Researcher: The target is a nitroreductase family protein from Bacillota: MLKDLLKKSRSYRSFDESVTFTEEQLKEFVDHVRYAPSSINRQTLRYRLIFEPDEVREMRPLTTWAIALKDYRLPPEGHHATAFIVICQDTESRLRPENYMKDVGICAQMILLAAAEAGYGGCMIGSFRPDRVAAAFHIPERYAPTLVVALGKPDEEITLVPVGEDGDIRYYRDENGHHFVPKRSLEEILIK

The starting design is a 64-residue minibinder: SDEELEEIIKKIKKQMKFLGWSKKRQKEGIKKARRLYAKRDPGKTDLEIEDKIWAKVFNLEDFE

The predicted pose of the binder on its target:
């Protein structure tokens, strides 16, 4: 059950643009993070929901996708994400990055798993300009953008494969554009 | 221009401090920004140049 959800929740980069989200749906995904652990239970992350069509269009050019796939322009034109959630750190908390960055990863994954359970998907986007995102969406200086979660209804399939004998972990696409993600074995990731 | 580069560096310094980078790491990042600016593509807009420098300095990454 849990593993099936984890395997289903891939970093999708192609979506059905006809499928949009309501504010209530995004609130429901974010509500899941209230049950995640955080550094000393400080719960310093704040979330800007982006779902209105004009805001979604404005967010698109502020994100960079699949830096490792040089021969692809992703998402493909007409297949963009239809919502975003900007995860911000409350700078008045005075937490250091080594404390709150763990929380960012935990909460981003909670949101993506909630979306996957509901039949959607997304992608964590680390490649963006925090200053431009904050300006575009009027995020007060108090709240510093740390990560963007893109959301939509995936219209591609992604296959997990074992890392081969050459040890190559690079995600890749075949001649038909099908996306493959090598994952290390359990034996490899356990410290002997 | 020198003025453009210094504005880019000012923004990069602010982000490096926010991320808690060491003094040494900040110095190396600034050196990299200056190198990238010197080698910039004159066919690109100022924003494209700045964004490329930002991405390279902070080693922005994808998640899989």
């Amino acid at each position: 059950m849990l593993k099936d959800l984890l395997k289903k929740s891939r970093s999708y980069r192609s979506f059905d643009e006809s499928v949009t989200f309501t504010e209530e749906q995004l609130k429901e995904f974010v509500d899941h993070v209230r049950y995640a652990p955080s550094s000393i239970n400080r719960q310093t992350l704040r979330y800007r929901l982006i779902f209105e069509p004009d805001e979604v269009r404005e967010m698109r050019p502020l994100t960079t996708w699949a830096i490792a796939l040089k021969d692809y322009r992703l998402p493909p034109e007409g297949h963009h994400a239809t919502a975003f959630i900007v995860i911000c750190q409350d700078t008045e908390s005075r937490l250091r990055p080594e404390n709150y960055m763990k929380d960012v990863g935990i909460c981003a994954q909670m949101i993506l798993l909630a979306a996957a359970e509901a039949g959607y998907g997304g992608c964590m986007i680390g490649s963006f300009r925090p200053d431009r995102v904050a300006a575009a969406f009027h995020i007060p200086e108090r709240y510093a953008p740390t990560l963007v979660v893109a959301l939509g209804k995936p219209d591609e399939e992604i296959t997990l494969v074992p890392v081969g004998e050459d040890g190559d972990i690079r995600y890749y696409r075949d001649e038909n554009g099908h996306h493959f993600v090598p994952k290390r074995s359990l034996e490899e990731i356990l410290i002997k | 221009s020198d003025e453009e580069l210094e504005e880019i560096i000012k923004k990069i310094k602010k982000q490096m401090k926010f991320l808690g980078w060491s003094k040494k790491r900040q110095k190396e990042g600034i050196k990299k920004a200056r190198r990238l600016y010197a080698k910039r593509d004159p066919g690109k807009t100022d924003l494209e140049i700045e964004d490329k420098i930002w991405a390279k300095v902070f080693n922005l990454e994808d998640f899989e």

Where does it sit?

Modeller: Its first helix lies by target Tyr100 and Glu141, its third faces target Arg129 and Arg132, and its tail reaches target Arg13 and Met124. All structures and outcomes here are computed, with no measured affinities behind them.

Researcher: In the binder, do glutamine 15 to methionine, leucine 60 to alanine and glutamate 64 to arginine improve binding?

Modeller: No, predicted binding is far worse, with no reliable placement on the target. Glu64 forms a salt bridge with target Arg13, which arginine would plausibly repel, and alanine shortens the side chain lying against target Ser127. No single substitution can be blamed.

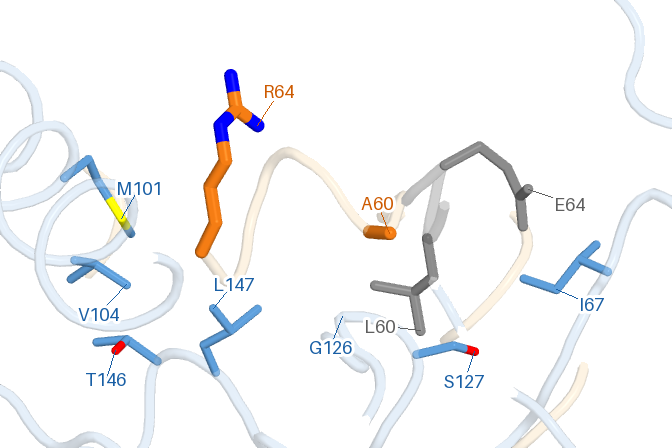
Leucine 60 to alanine and glutamate 64 to arginine on the earlier pose, with old side chains gray, new ones orange and target residues, including Ile67 and Ser127, blue. Throughout, dashed lines are the polar contacts of just the one model drawn; the discussion ignores those that don't recur across predictions.

Researcher: After phenylalanine 18 to tyrosine, glutamate 50 to leucine and glutamate 61 to serine, how well does it bind?

Modeller: Probably far less well, and its position becomes uncertain. Leucine cannot keep Glu50's salt bridges to target Arg129 and Arg132, one possible cause. Tyrosine also adds a hydroxyl where Phe18 rests against target Tyr100 and Ala144.

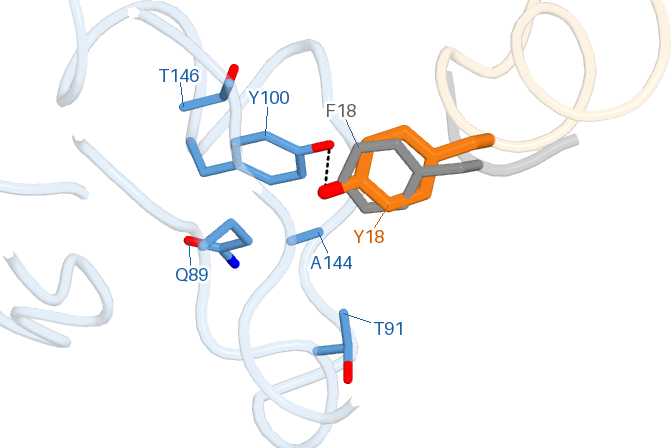
Phenylalanine 18 to tyrosine near target Thr91, Tyr100 and Ala144.

Researcher: What happens with glutamine 15 to tryptophan, phenylalanine 18 to histidine and glutamate 61 to isoleucine?

Modeller: Predicted binding improves, and this becomes the baseline. Gln15 only grazes target Pro130, whereas Trp15 covers Pro130, Asp131 and Pro145; prolines offer good surfaces for an aromatic ring. His18 meets target Thr91 and Ala144 and hydrogen-bonds to the Glu141 backbone. Ile61 gains a backbone hydrogen bond with target Gly126. The three share the credit.

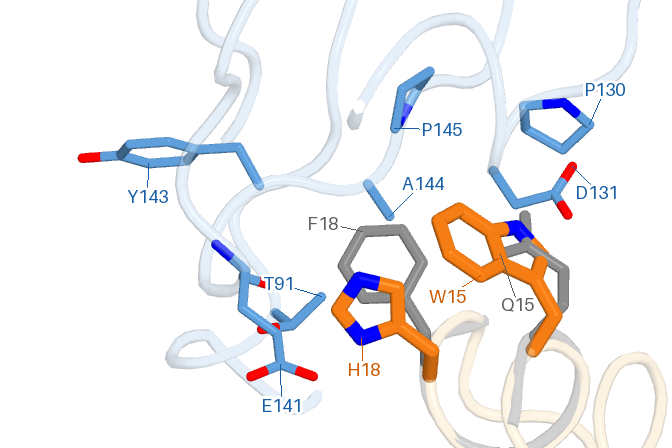
Glutamine 15 to tryptophan and phenylalanine 18 to histidine near target Pro130 and Glu141, with the old binder laid onto the new pose.

Researcher: Does isoleucine 61 to lysine improve binding?

Modeller: No, the prediction is roughly neutral, so Ile61 stays. Both residues bond to target Gly126 through their backbone, which may explain why such different side chains serve equally.

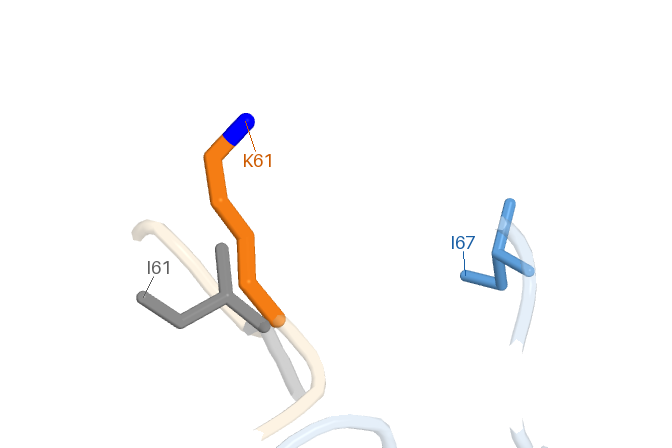
Isoleucine 61 to lysine beside target Ile67.

Researcher: How well does it bind after lysine 14 to arginine, glycine 20 to alanine and glutamate 64 to tyrosine?

Modeller: Probably far less well than the baseline, with no dependable pose. Tyrosine gives up Glu64's charge pairing with target Arg13, arginine alters Lys14's pairing with target Glu141, and alanine restricts a loop near target Arg96. Their effects cannot be separated.

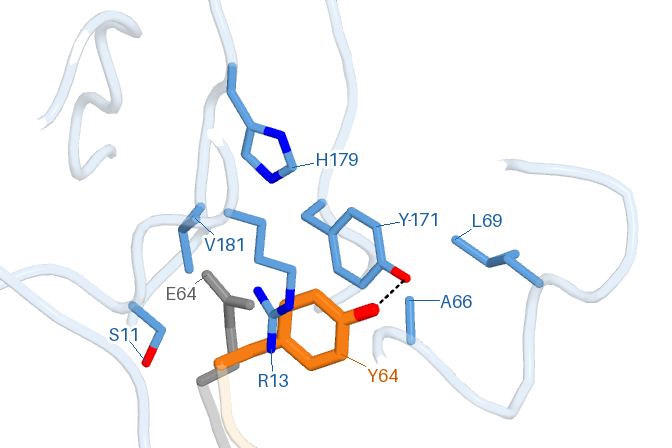
Glutamate 64 to tyrosine near target Arg13, Tyr171 and His179.

Researcher: What if we go with serine 22 to tryptophan, leucine 47 to arginine and aspartate 51 to alanine?

Modeller: Predicted binding gets much weaker, and the docking is unresolved. Alanine removes Asp51's salt bridges to target Arg129 and Arg132, while Arg47 would bring positive charge near Arg132. That mismatch is a plausible cause, though added bulk near target Arg96 could contribute.

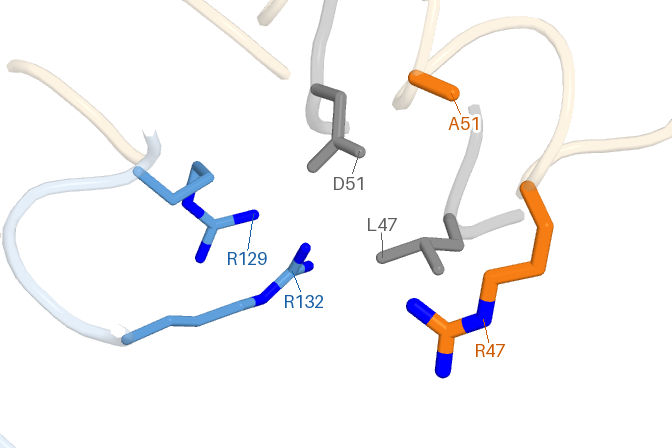
Leucine 47 to arginine and aspartate 51 to alanine on the earlier pose, by target Arg129 and Arg132.

Researcher: Do lysine 14 to arginine, histidine 18 to tyrosine and phenylalanine 63 to tryptophan improve binding?

Modeller: No, it is predicted to be far worse. Arg14 loses the salt bridge to target Glu141. However, Tyr18 keeps histidine's contacts and adds a hydrogen bond to the target Tyr143 backbone, and Trp63 still lies against target Met124 and Leu147. The contacts hardly explain so large a drop.

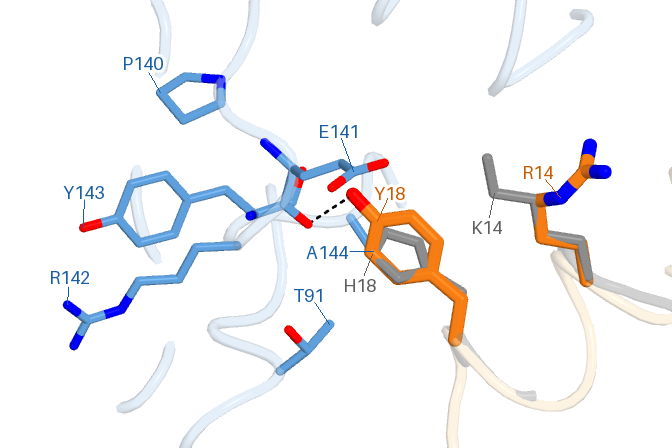
Histidine 18 to tyrosine and lysine 14 to arginine near target Glu141 and Tyr143.

Researcher: How does it bind after lysine 11 to serine, leucine 47 to glutamate and glutamate 64 to tyrosine?

Modeller: Probably better, making this the baseline. Ser11 removes a positive charge near target Arg129, and Glu47 forms a salt bridge with target Arg132, which leucine only brushes. Tyr64 leaves target Arg13 to settle against Met124 and Leu147, where Phe63 used to lie, and its backbone bonds to target Ser11. Individual credit is unclear, but Tyr64's earlier poor showing evidently depends on the surrounding sequence.

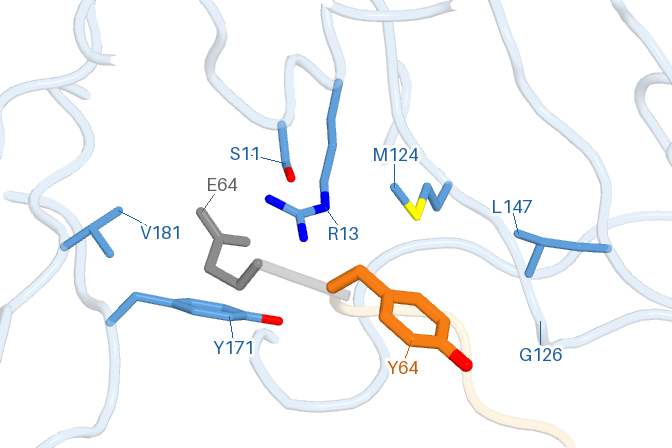
Glutamate 64 to tyrosine near target Ser11, Met124 and Leu147.

Researcher: What happens with lysine 14 to glutamine, glutamate 47 to isoleucine and glutamate 50 to lysine?

Modeller: Binding gets weaker in the prediction. Ile47 loses the salt bridge to target Arg132, and Lys50 turns attraction to target Arg129 into likely repulsion. Gln14 drops a faint contact with target Glu141. The result fits a preference for acids opposite those arginines.

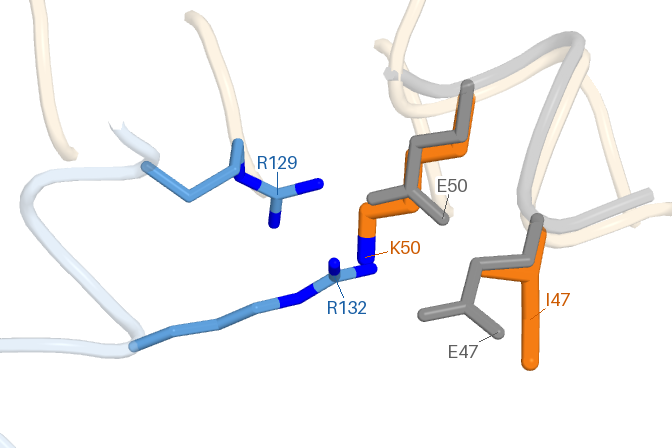
Glutamate 47 to isoleucine and glutamate 50 to lysine facing target Arg129 and Arg132.

Researcher: Does phenylalanine 63 to histidine improve binding?

Modeller: No, it is modelled as roughly neutral and is not kept. Phe63 now only skims target Arg13, and histidine skims target Ala68, so little seems to be at stake.

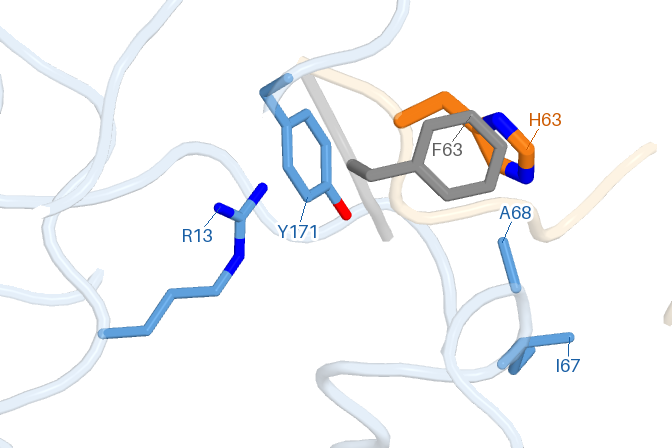
Phenylalanine 63 to histidine near target Arg13 and Ala68.

Researcher: After leucine 60 to phenylalanine, how well does it bind?

Modeller: Probably less well. Leu60 lightly touches the target stretch from Gly126 to Pro130, while phenylalanine presses against Phe128 and Pro130. The extra contact brings no benefit, and the contacts leave the decline unexplained.

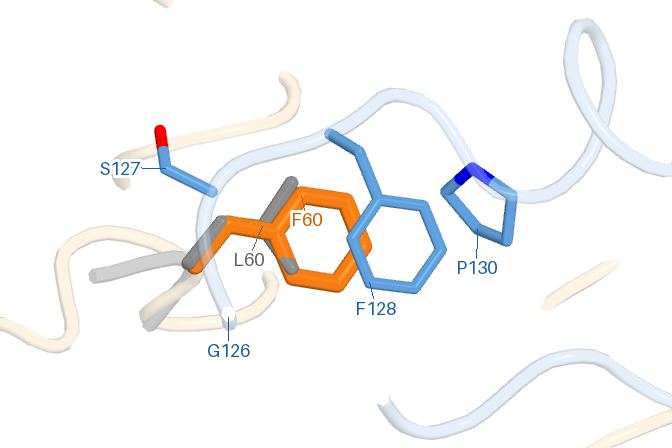
Leucine 60 to phenylalanine beside target Phe128 and Pro130.

Researcher: What happens with leucine 19 to phenylalanine, serine 22 to valine and tyrosine 64 to phenylalanine?

Modeller: Predicted binding falls sharply, leaving no trustworthy pose. Leu19's backbone bonds to target Tyr100, and a bulkier side chain might disturb that. The variant also removes hydroxyls from Ser22, near target Arg96, and Tyr64, against target Met124. The cause is unresolved.

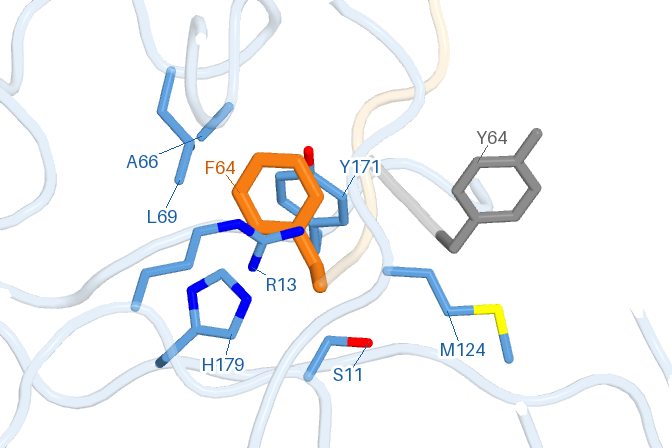
Tyrosine 64 to phenylalanine on the earlier pose, near target Ser11 and Met124.

Researcher: Do lysine 14 to asparagine, serine 22 to alanine and isoleucine 61 to proline improve binding?

Modeller: No, the prediction is far worse, without a credible placement. Ile61's backbone bonds with target Gly126 and Ser127, whereas Lys14 and Ser22 make only glancing contacts. Proline lacks an amide hydrogen and constrains the chain, making it a suspect, although it is not tested alone.

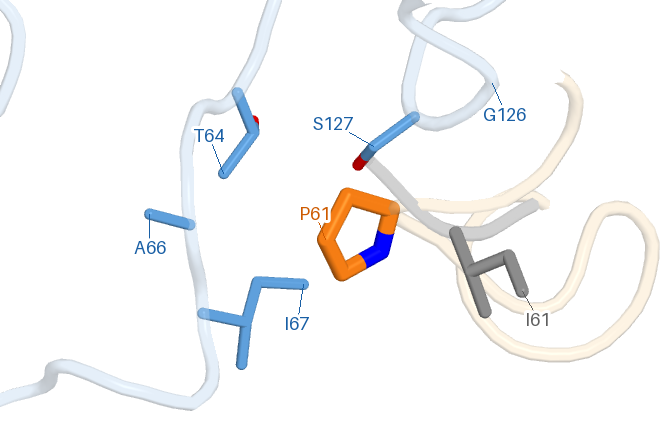
Isoleucine 61 to proline on the earlier pose, by target Gly126 and Ser127.

Researcher: How well does it bind after histidine 18 to leucine?

Modeller: Probably better, and Leu18 enters the baseline. It stays against target Thr91 and Glu141 but gives up histidine's hydrogen bond and its contact with target Ala144. Meanwhile Lys14 closes on target Glu141 and Trp15 reaches target Ala134. A nonpolar, nonaromatic side chain may let the helix seat better.

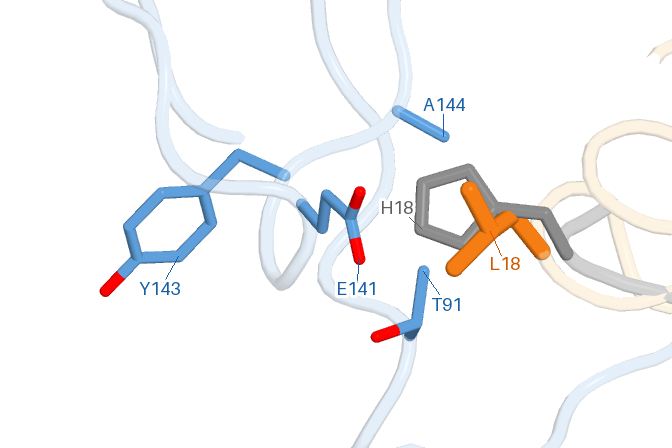
Histidine 18 to leucine near target Thr91 and Glu141.

Researcher: On this baseline, what happens with phenylalanine 63 to histidine?

Modeller: Nothing really; predicted binding is roughly unchanged, and Phe63 stays. Both rings make only light contacts, including with target Ala68 and Tyr171. Neighbouring Asp62 loses a hydrogen bond to the target Ile67 backbone at no evident cost.

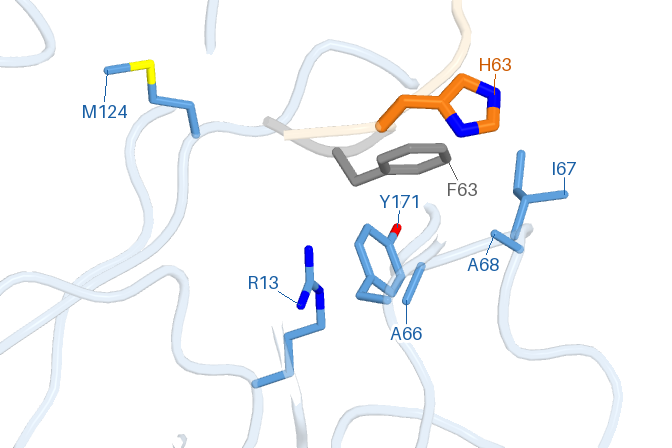
Phenylalanine 63 to histidine near target Ala68 and Tyr171.

Researcher: Does lysine 17 to isoleucine improve binding?

Modeller: No, it makes predicted binding worse. Neither residue has a lasting target contact. Asp62 loses contact with target Thr64, Ala66 and Ser127, but how this distant substitution would cause that is unclear.

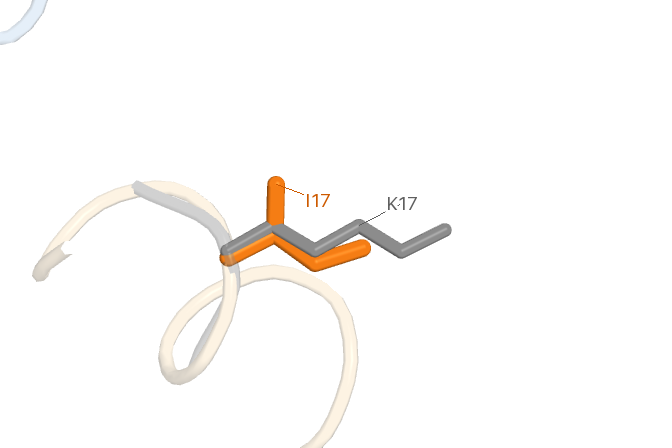
Lysine 17 to isoleucine, with no target residue close enough to draw.

Researcher: After phenylalanine 63 to tryptophan, how well does it bind?

Modeller: Probably about as well as before, so the baseline stands. The larger ring lies more firmly against target Ala66 and Ile67, and Leu60's backbone gains a bond to target Ser127. However, Ile61 loses its backbone bonds to target Gly126 and Ser127, so the changes may cancel.

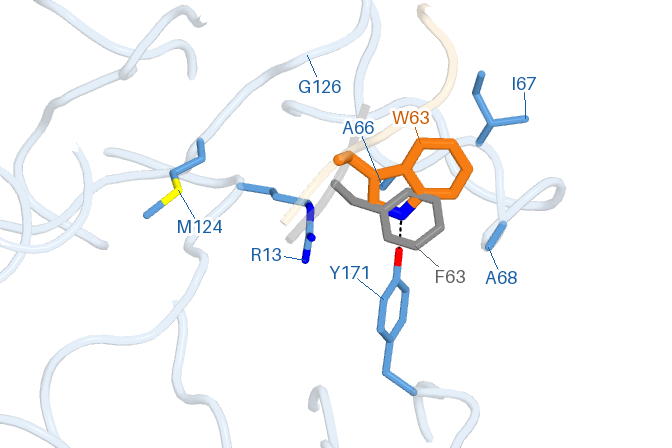
Phenylalanine 63 to tryptophan near target Ala66, Ile67 and Gly126.

Researcher: What happens if we go with asparagine 59 to glutamate?

Modeller: Binding is expected to weaken. Neither side chain consistently reaches the target, but Tyr64 loses contact with target Leu147. A shift in the tail is possible, though the contacts do not establish why.

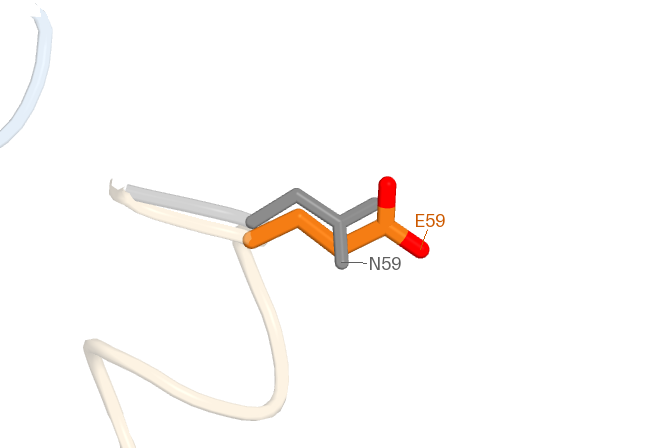
Asparagine 59 to glutamate, with no target residue near enough to show.

Researcher: Which design is best overall?

Modeller: The one carrying Ser11, Trp15, Leu18, Glu47, Ile61 and Tyr64. It has a confidently modelled interface and is predicted to bind far better than the start.

Its sequence is: SDEELEEIIKSIKKWMKLLGWSKKRQKEGIKKARRLYAKRDPGKTDEEIEDKIWAKVFNLIDFY

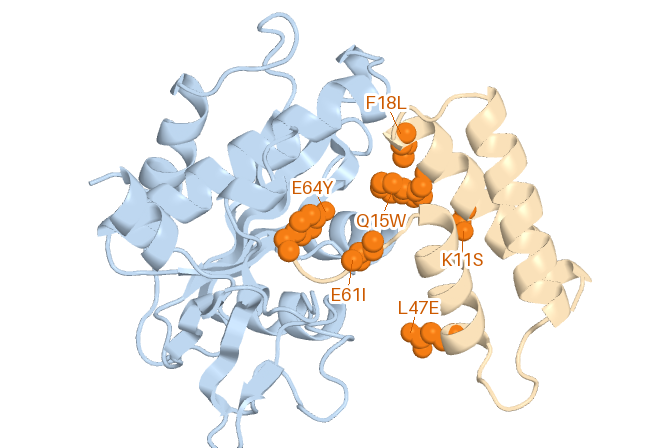
The final complex, with the target pale blue, the binder pale orange and side chains that differ from the start as orange spheres.

Researcher: What does this target want from a binder?

Modeller: The predictions favor acids at binder positions 47, 50 and 51, facing target Arg129 and Arg132, and aromatic rings at 15 and 54, around target Pro130. At 18, leucine is preferred to histidine against target Thr91 and Glu141, with Lys14 nearby to pair with Glu141.

In the tail, they favor a backbone at 61 able to bond with target Gly126 and Ser127, Asp62 bonding to the backbone of target Ala66 and Ile67, and Tyr64 against target Met124 and Leu147. Position 63 accepts several rings. Much of this rests on contacts and grouped substitutions; only Leu18 is an isolated gain.

The predictions argue against positive charge or lost acids opposite the two arginines, phenylalanine at 60 and, tentatively, proline at 61. Isoleucine at 17 and glutamate at 59 are also disfavored, even though neither makes a lasting contact with the target.